A cysteine lay at the heart of this site, on a strand bordered by hydrophobic side chains and arginines. It belonged to our target, the ferrous iron transporter FeoA-like domain-containing protein from a Planctomycetota bacterium.

The target sequence: MSPSEPSLATLALNHRGIVREVVGNGAAADRLRELGLTRGTSVELLRQAPFGGPMIFSLRGYQLCLRPTEAAKVLVGLSTSPQ

The starting design, a 94-residue minibinder: MEVILKVPNEDGSYIIVDVDMAAQKENENRILVDAIVDIPEEKDSPANNQLLLEYKKGKKIKAKWVLGEGKLTEEQKKIVTEKIVEIAKKEFLQ

A model of the two together, with the target as the first chain:
Amino acid sequence: MSPSEPSLATLALNHRGIVREVVGNGAAADRLRELGLTRGTSVELLRQAPFGGPMIFSLRGYQLCLRPTEAAKVLVGLSTSPQ
Amino acid sequence: MEVILKVPNEDGSYIIVDVDMAAQKENENRILVDAIVDIPEEKDSPANNQLLLEYKKGKKIKAKWVLGEGKLTEEQKKIVTEKIVEIAKKEFLQ
């Protein structure tokens, strides 16, 4: 059994992911794509509140807050470690 | 931190607004507070209502709504902003 696919929800603090795709075809997925979460975008996790609070990401010069359930819909390939 | 707010509609009724907010100290002179602001009508539309507060030491708090295409009216945004600023002052800014 494979572990969960990497997503923005699985990033470690100060790690980056490169967006591969947003899962789904509904309004929520479309909104995530409109926010710039499109294939090839580099996204860094800056901070996360404990126990399922908001995750704050950095992309293209601005910050975006997502809940973990929303972030889980954004699949990534890991680019590099934060060093 | 999660906060529940009652926010009036124009007709005198209220909606329940769920706010997830988090503070980040950039340095002793600058604090950022990010808030996800949800209303029931928008449960399927992530990031419609986000509020960013910036505190710089010695200056009044700046607040702006970012990336928002949400359904909060301008009056409701004003009320939510005031409530979130008060909470942030108490919890993060002393």
């Amino acid at each position: 059994m494979s572990p969960s696919e990497p997503s923005l929800a699985t990033l470690a603090l100060n790690h980056r992911g490169i967006v591969r795709e947003v899962v789904g075809n509904g309004a929520a997925a479309d909104r995530l794509r409109e926010l710039g979460l499109t294939r090839g975008t580099s996204v860094e996790l800056l901070r996360q509140a404990p126990f399922g609070g908001p995750m704050i990401f950095s992309l293209r010069g601005y910050q975006l807050c997502l809940r973990p359930t929303e972030a889980a819909k954004v699949l990534v390939g890991l680019s590099t470690s934060p060093q | 931190m999660e906060v529940i707010l009652k926010v009036p509609n124009e007709d005198g009724s209220y909606i329940i607004v769920d706010v997830d907010m988090a503070a980040q100290k950039e340095n002793e002179n600058r604090i950022l507070v990010d808030a996800i602001v949800d209303i029931p009508e928008e449960k399927d539309s992530p990031a419609n209502n986000q509020l960013l507060l910036e505190y710089k030491k010695g200056k009044k708090i700046k607040a702006k709504w970012v990336l928002g295409e949400g359904k909060l009216t301008e009056e409701q945004k004003k009320i939510v902003t005031e409530k979130i600023v008060e909470i942030a002052k108490k919890e993060f800014l002393q």

Every structure and binding effect here was computed rather than measured, and any of them could be mistaken. Each variant was made from the best design so far, the incumbent, and compared with it.

## Variant 1: Q24F

We began on the binder's second strand, where Gln24 rested against the target's Arg47. On this prediction, Q24F would make binding much stronger. The phenylalanine kept that contact and also reached the target's Gln48, Ala49 and Ile56. A flat, nonpolar ring probably covered this patch better than a flexible amide could. This variant became the incumbent.

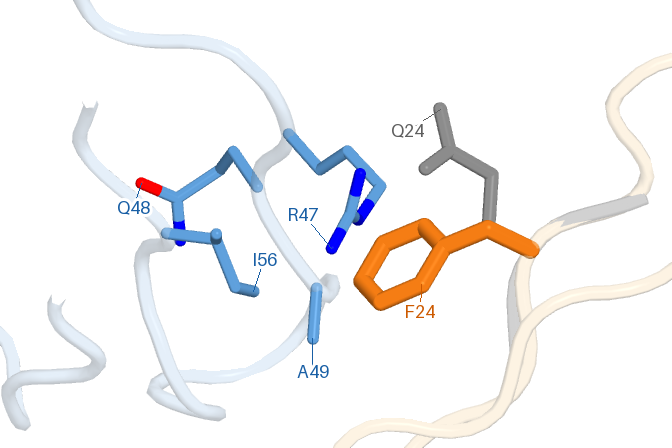
Q24F beside the target's Arg47, Gln48, Ala49 and Ile56, with the old binder laid onto the new pose, the old side chain gray, the new one orange and target residues blue. The close-ups each come from a single predicted structure, whose polar contacts are dashed; the text follows the consensus of the predictions, so the two can differ.

## Variant 2: D34E and S45T

On the binder's third strand, Asp34 formed a salt bridge with the target's Arg47 and touched Ile56, while the binder's loop residue Ser45 only grazed the target's Arg31. Predicted binding deteriorated after D34E and S45T together. Glutamate kept the aspartate's contacts and threonine settled against Arg31, but amid other shifts the binder's Asp44 lost its backbone hydrogen bond to the target's Ala28. That loss may have mattered, though neither mutation could be singled out.

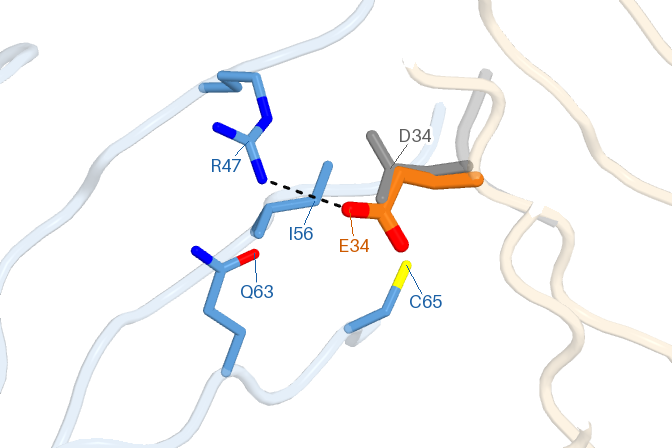
D34E with the target's Arg47, Ile56, Gln63 and Cys65.

## Variant 3: D34Y

Next, D34Y alone replaced that salt-bridging aspartate. The modelled effect on binding was an improvement. Tyrosine hydrogen-bonded to the target's Arg47 and Gln63 and lay against Arg47, Ile56 and Cys65, while the binder's Glu26 took up a salt bridge with Arg47. A ring with a polar tip seemed to suit this partly greasy, partly polar surface. D34Y joined Q24F in the incumbent.

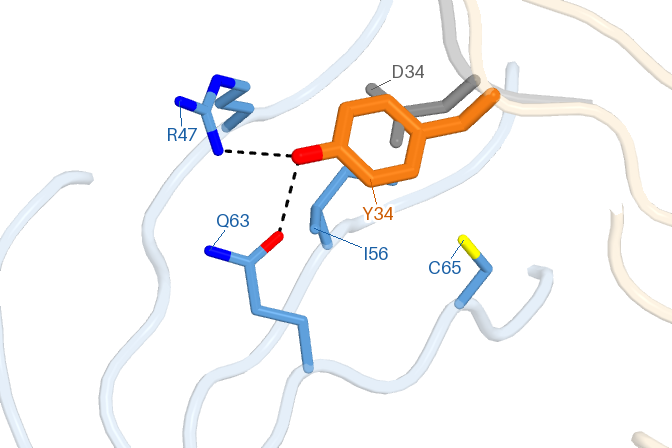
D34Y with the target's Arg47, Ile56, Gln63 and Cys65.

## Variant 4: I36V

Further along that strand, the binder's Ile36 nestled against the target's Pro54, Cys65, Leu66 and Arg67. By the calculation, I36V would weaken binding. Valine, shorter by just one carbon, reached only Pro54, so isoleucine's extra length was probably needed to fill the space.

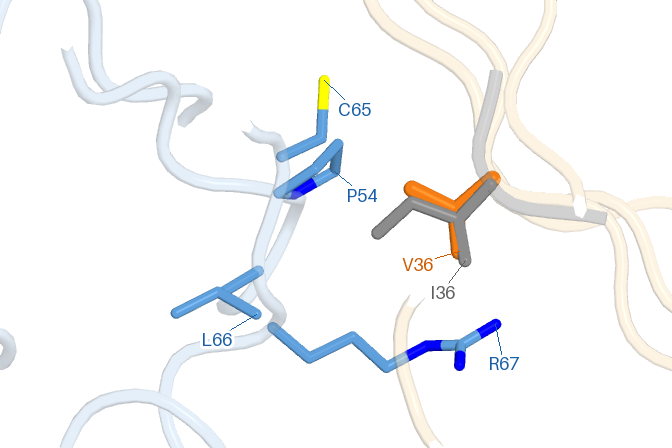
I36V with the target's Pro54, Cys65, Leu66 and Arg67.

## Variant 5: E26A

E26A removed the binder's glutamate that now paired with the target's Arg47. Computed binding remained comparable. Alanine scarcely reached the arginine, which suggested that the salt bridge had added little, perhaps because water competes well for such charges. The incumbent kept Glu26.

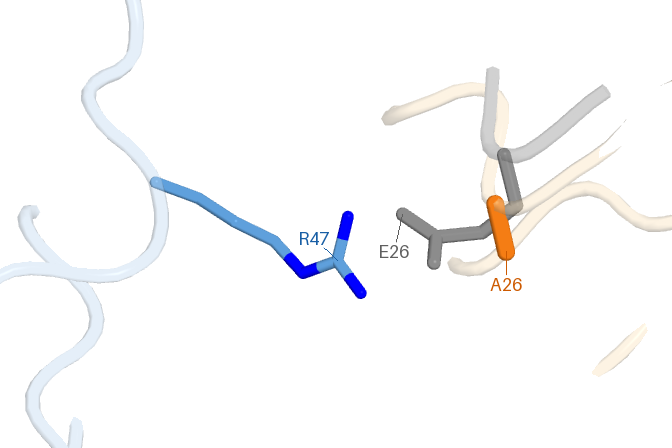
E26A with the target's Arg47.

## Variant 6: N48H and V66L

The binder's Asn48, in a loop, hydrogen-bonded to the target's Arg31, whereas Val66, on its fifth strand, had no lasting target contact. With N48H and V66L, the prediction was for better binding. Histidine lay against Arg31, and leucine just brushed the target's Cys65. In addition, the binder's Ser45 settled onto the target's Ala27 and Arg31, and its Tyr34 onto Gln63. A snugger fit may have been responsible, but the credit could not be divided. Both mutations were carried forward.

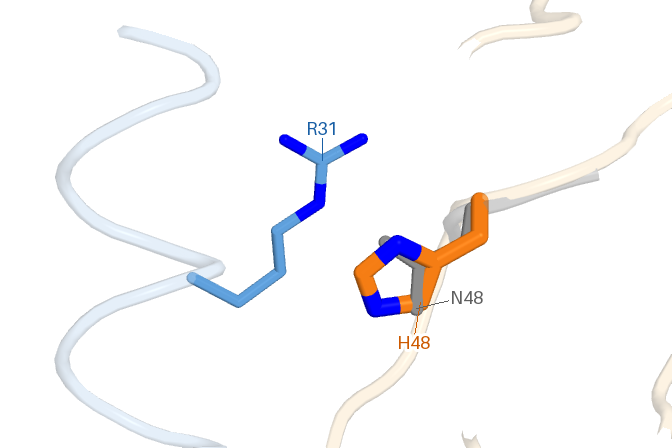
N48H with the target's Arg31.

## Variant 7: K25P

The binder's Lys25, on the second strand, made no regular contact with the target. On this prediction, K25P would make binding weaker. Proline did not touch the target either, yet the binder's Ser45 lost its hold on the target's Ala27 and Arg31. Proline lacks a backbone NH and fits strands poorly, so it may have disturbed the strand that presented Phe24.

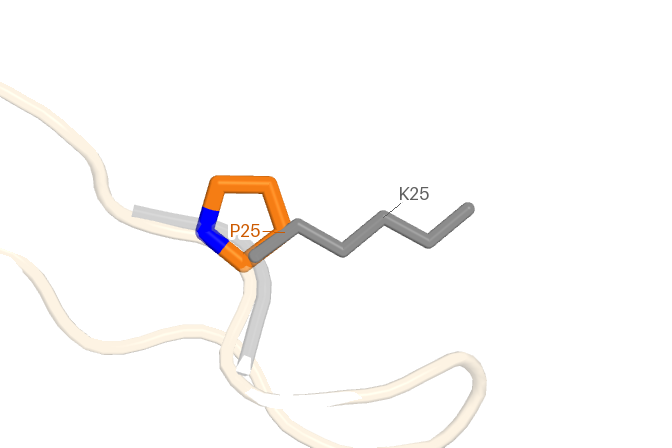
K25P, with no target residue close enough to be drawn.

## Variant 8: P46F and Q50N

The binder's loop residue Pro46 sat against the target's Ala28, Arg31, Leu32 and Glu70, and its backbone hydrogen-bonded to Arg31. Gln50, on the binder's fourth strand, touched the target's Cys65 and hydrogen-bonded to its backbone. After P46F and Q50N, modelled binding declined.

Asparagine preserved the Cys65 contacts, and the binder's Asp18 gained a salt bridge with the target's Arg67. However, the binder's Phe46 let go of Arg31, as did its neighbors Ser45 and Ala47. A displaced loop was a plausible cause, though the two mutations were not separated.

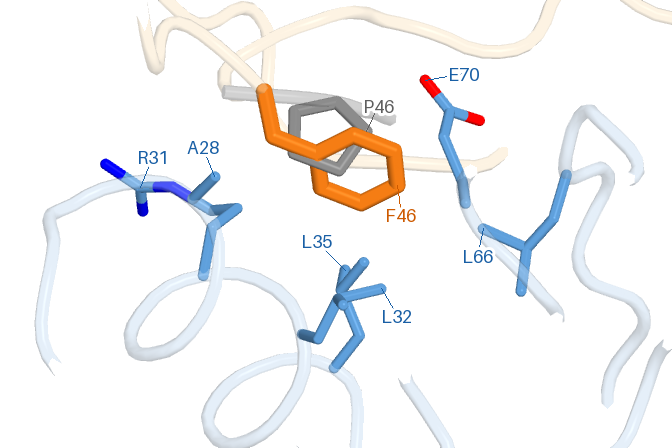
P46F with the target's Ala28, Arg31, Leu32, Leu35, Leu66 and Glu70.

## Variant 9: S45G

S45G removed the binder's serine side chain that leaned on the target's Ala27 and Arg31. The expected effect on binding was a reduction. Glycine merely skimmed the target's Glu70, and the binder's Pro46 lost both Arg31 and Leu32. Glycine's flexibility probably loosened the loop, so the cost spread to its neighbor.

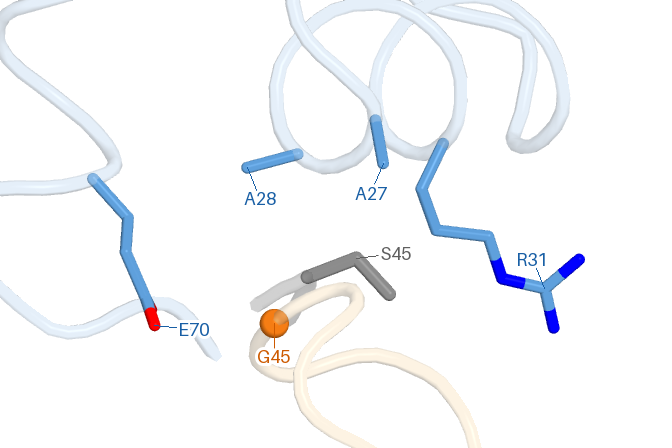
S45G with the target's Ala27, Ala28, Arg31 and Glu70.

## Variant 10: L67V

On the binder's fifth strand, Leu67 made only glancing contact with the target's Leu35 and Leu64. According to the model, L67V would leave binding about the same. Valine was similarly distant, brushing Arg31 and Leu64, so there was apparently little to lose at this edge. Leucine stayed.

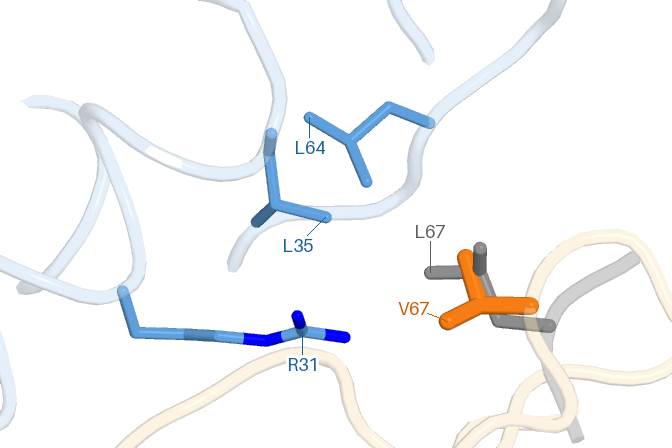
L67V with the target's Arg31, Leu35 and Leu64.

## Variant 11: E26Q

We returned to the binder's Glu26 and its salt bridge with the target's Arg47. Predicted binding after E26Q remained comparable. Glutamine offered Arg47 a neutral hydrogen bond instead. Together with the alanine result, this suggested that neither charge nor length mattered much here, and the incumbent stood.

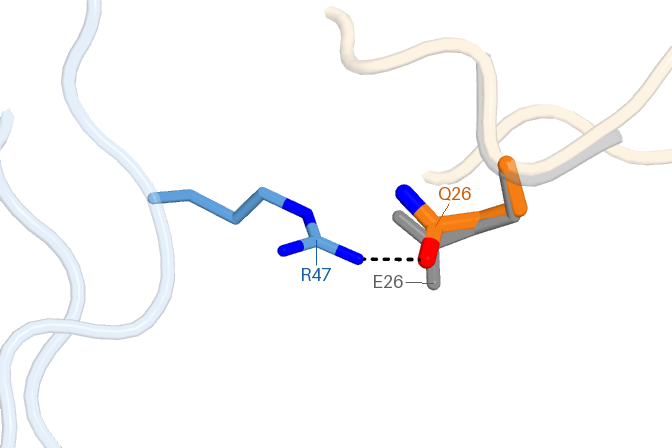
E26Q with the target's Arg47.

## Variant 12: F24W

F24W enlarged the binder's ring that covered the target's Arg47, Gln48, Ala49 and Ile56. The calculation pointed to reduced binding. Tryptophan touched the same residues, so the local contacts did not explain the result. The binder's Ser45 did lose the target's Ala27 and Arg31, perhaps because the larger ring nudged the whole pose.

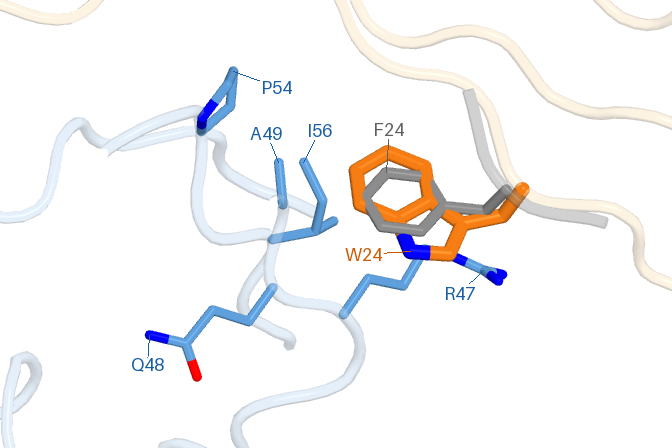
F24W with the target's Arg47, Gln48, Ala49, Pro54 and Ile56.

## Variant 13: P46F and A47S

The binder's Pro46 lay against the target's helices, and its Ala47 touched the target's Leu35 while making a backbone hydrogen bond to Arg31. On this prediction, P46F with A47S would make binding much weaker. Phenylalanine retained only Arg31, the new serine had no lasting contact, and Ser45 came away too. New contacts elsewhere, including the binder's His48 on Leu35, did not compensate. The loop had probably lost its fit, although P46F was never tested alone.

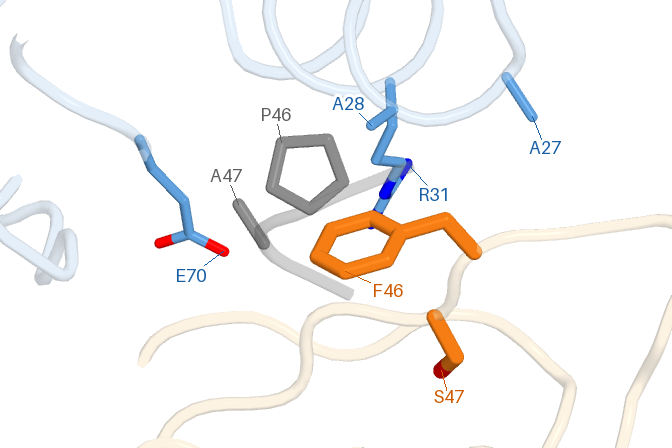
P46F and A47S with the target's Ala27, Ala28, Arg31 and Glu70, the old binder laid onto the new pose.

## Variant 14: F24Q

F24Q put the original glutamine back in place of the binder's phenylalanine, which spanned the target's Arg47, Gln48, Ala49 and Ile56. Computed binding deteriorated sharply. Glutamine reached only Arg47, and the binder's Ser45 again lost its contacts. Even with the later gains in place, the design evidently depended on that ring covering the patch.

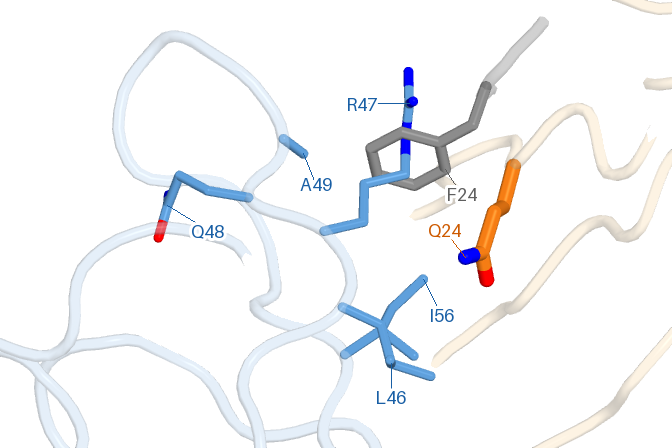
F24Q with the target's Leu46, Arg47, Gln48, Ala49 and Ile56.

## Variant 15: K43E and Q50N

The binder's Lys43 sat in a loop without any persistent target contact, while its Gln50 held the target's Cys65. With K43E and Q50N, predicted binding fell. Glutamate stayed clear of the target, asparagine kept Cys65, and the binder's Asp18 again paired with the target's Arg67. But the binder's Ser45 lost the target's Ala27, and Pro46 lost Arg31. Either the charge reversal or the shorter amide could have unsettled the loop.

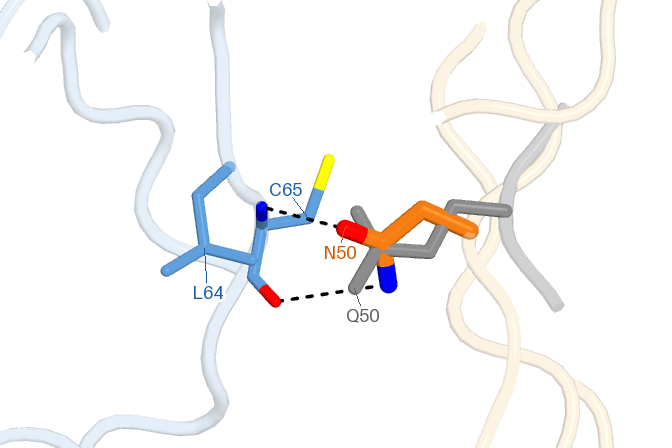
Q50N with the target's Leu64 and Cys65.

## Variant 16: Y34F

The binder's Tyr34 lay against the target's Arg47, Ile56, Gln63 and Cys65, hydrogen-bonding to Arg47 and Gln63. By this prediction, Y34F would weaken binding. The ring still met Arg47, Ile56 and Cys65, but the hydrogen bonds and all contact with Gln63 were gone. Since only the hydroxyl had been removed, its polar contacts were the likely difference.

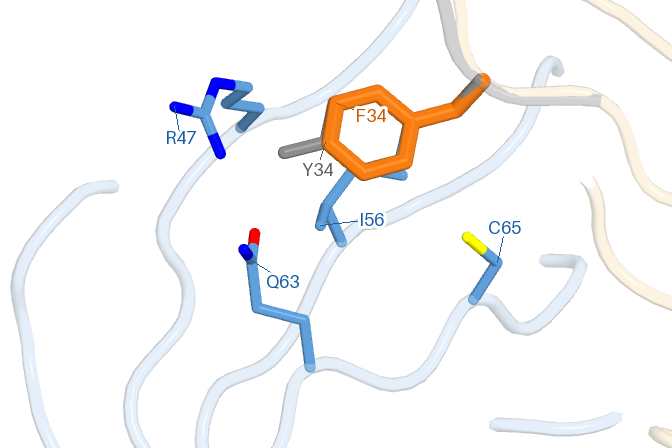
Y34F with the target's Arg47, Ile56, Gln63 and Cys65.

## The resulting design

The best design overall was variant 6, carrying Q24F, D34Y, N48H and V66L. It was predicted to bind far better than the start, with a confidently modelled interface.

Its sequence: MEVILKVPNEDGSYIIVDVDMAAFKENENRILVYAIVDIPEEKDSPAHNQLLLEYKKGKKIKAKWLLGEGKLTEEQKKIVTEKIVEIAKKEFLQ

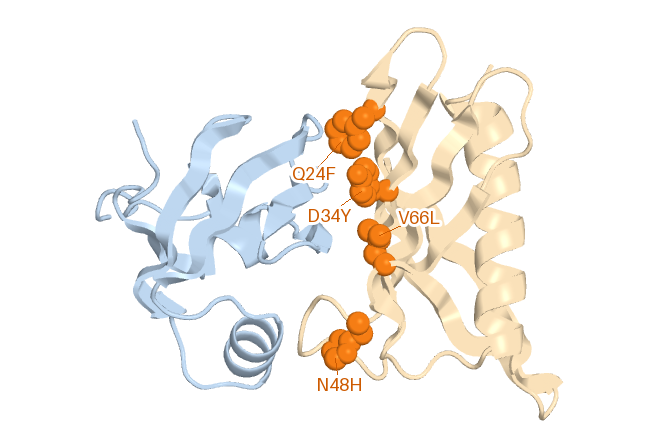
The whole final complex, with the target pale blue, the binder pale orange and the side chains that differ from the start as orange spheres.

So what did this target want? Around its Arg47, Ile56 and Cys65, the predictions favored well-fitted rings and hydrophobic bulk. At binder position 24 that meant phenylalanine over glutamine or tryptophan. At 34 it meant tyrosine, whose hydroxyl could serve the target's Arg47 and Gln63, and at 36 isoleucine over valine.

Against the target's helix bearing Arg31, they favored keeping the binder's Ser45, Pro46 and Ala47, with His48 adopted only in company with Leu66. The binder's Gln50 held the backbone of the target's Cys65, and its Asp20 and Asp38 paired with the target's Arg67, though none of these was tested alone.

Binder positions 26 and 67 tolerated the changes tried. The predictions argued against proline in the strand at 25, glycine at 45 and, less cleanly, a bulky ring at 46 or a shorter amide at 50. Overall, they favored close packing and a well-seated loop over additional salt bridges.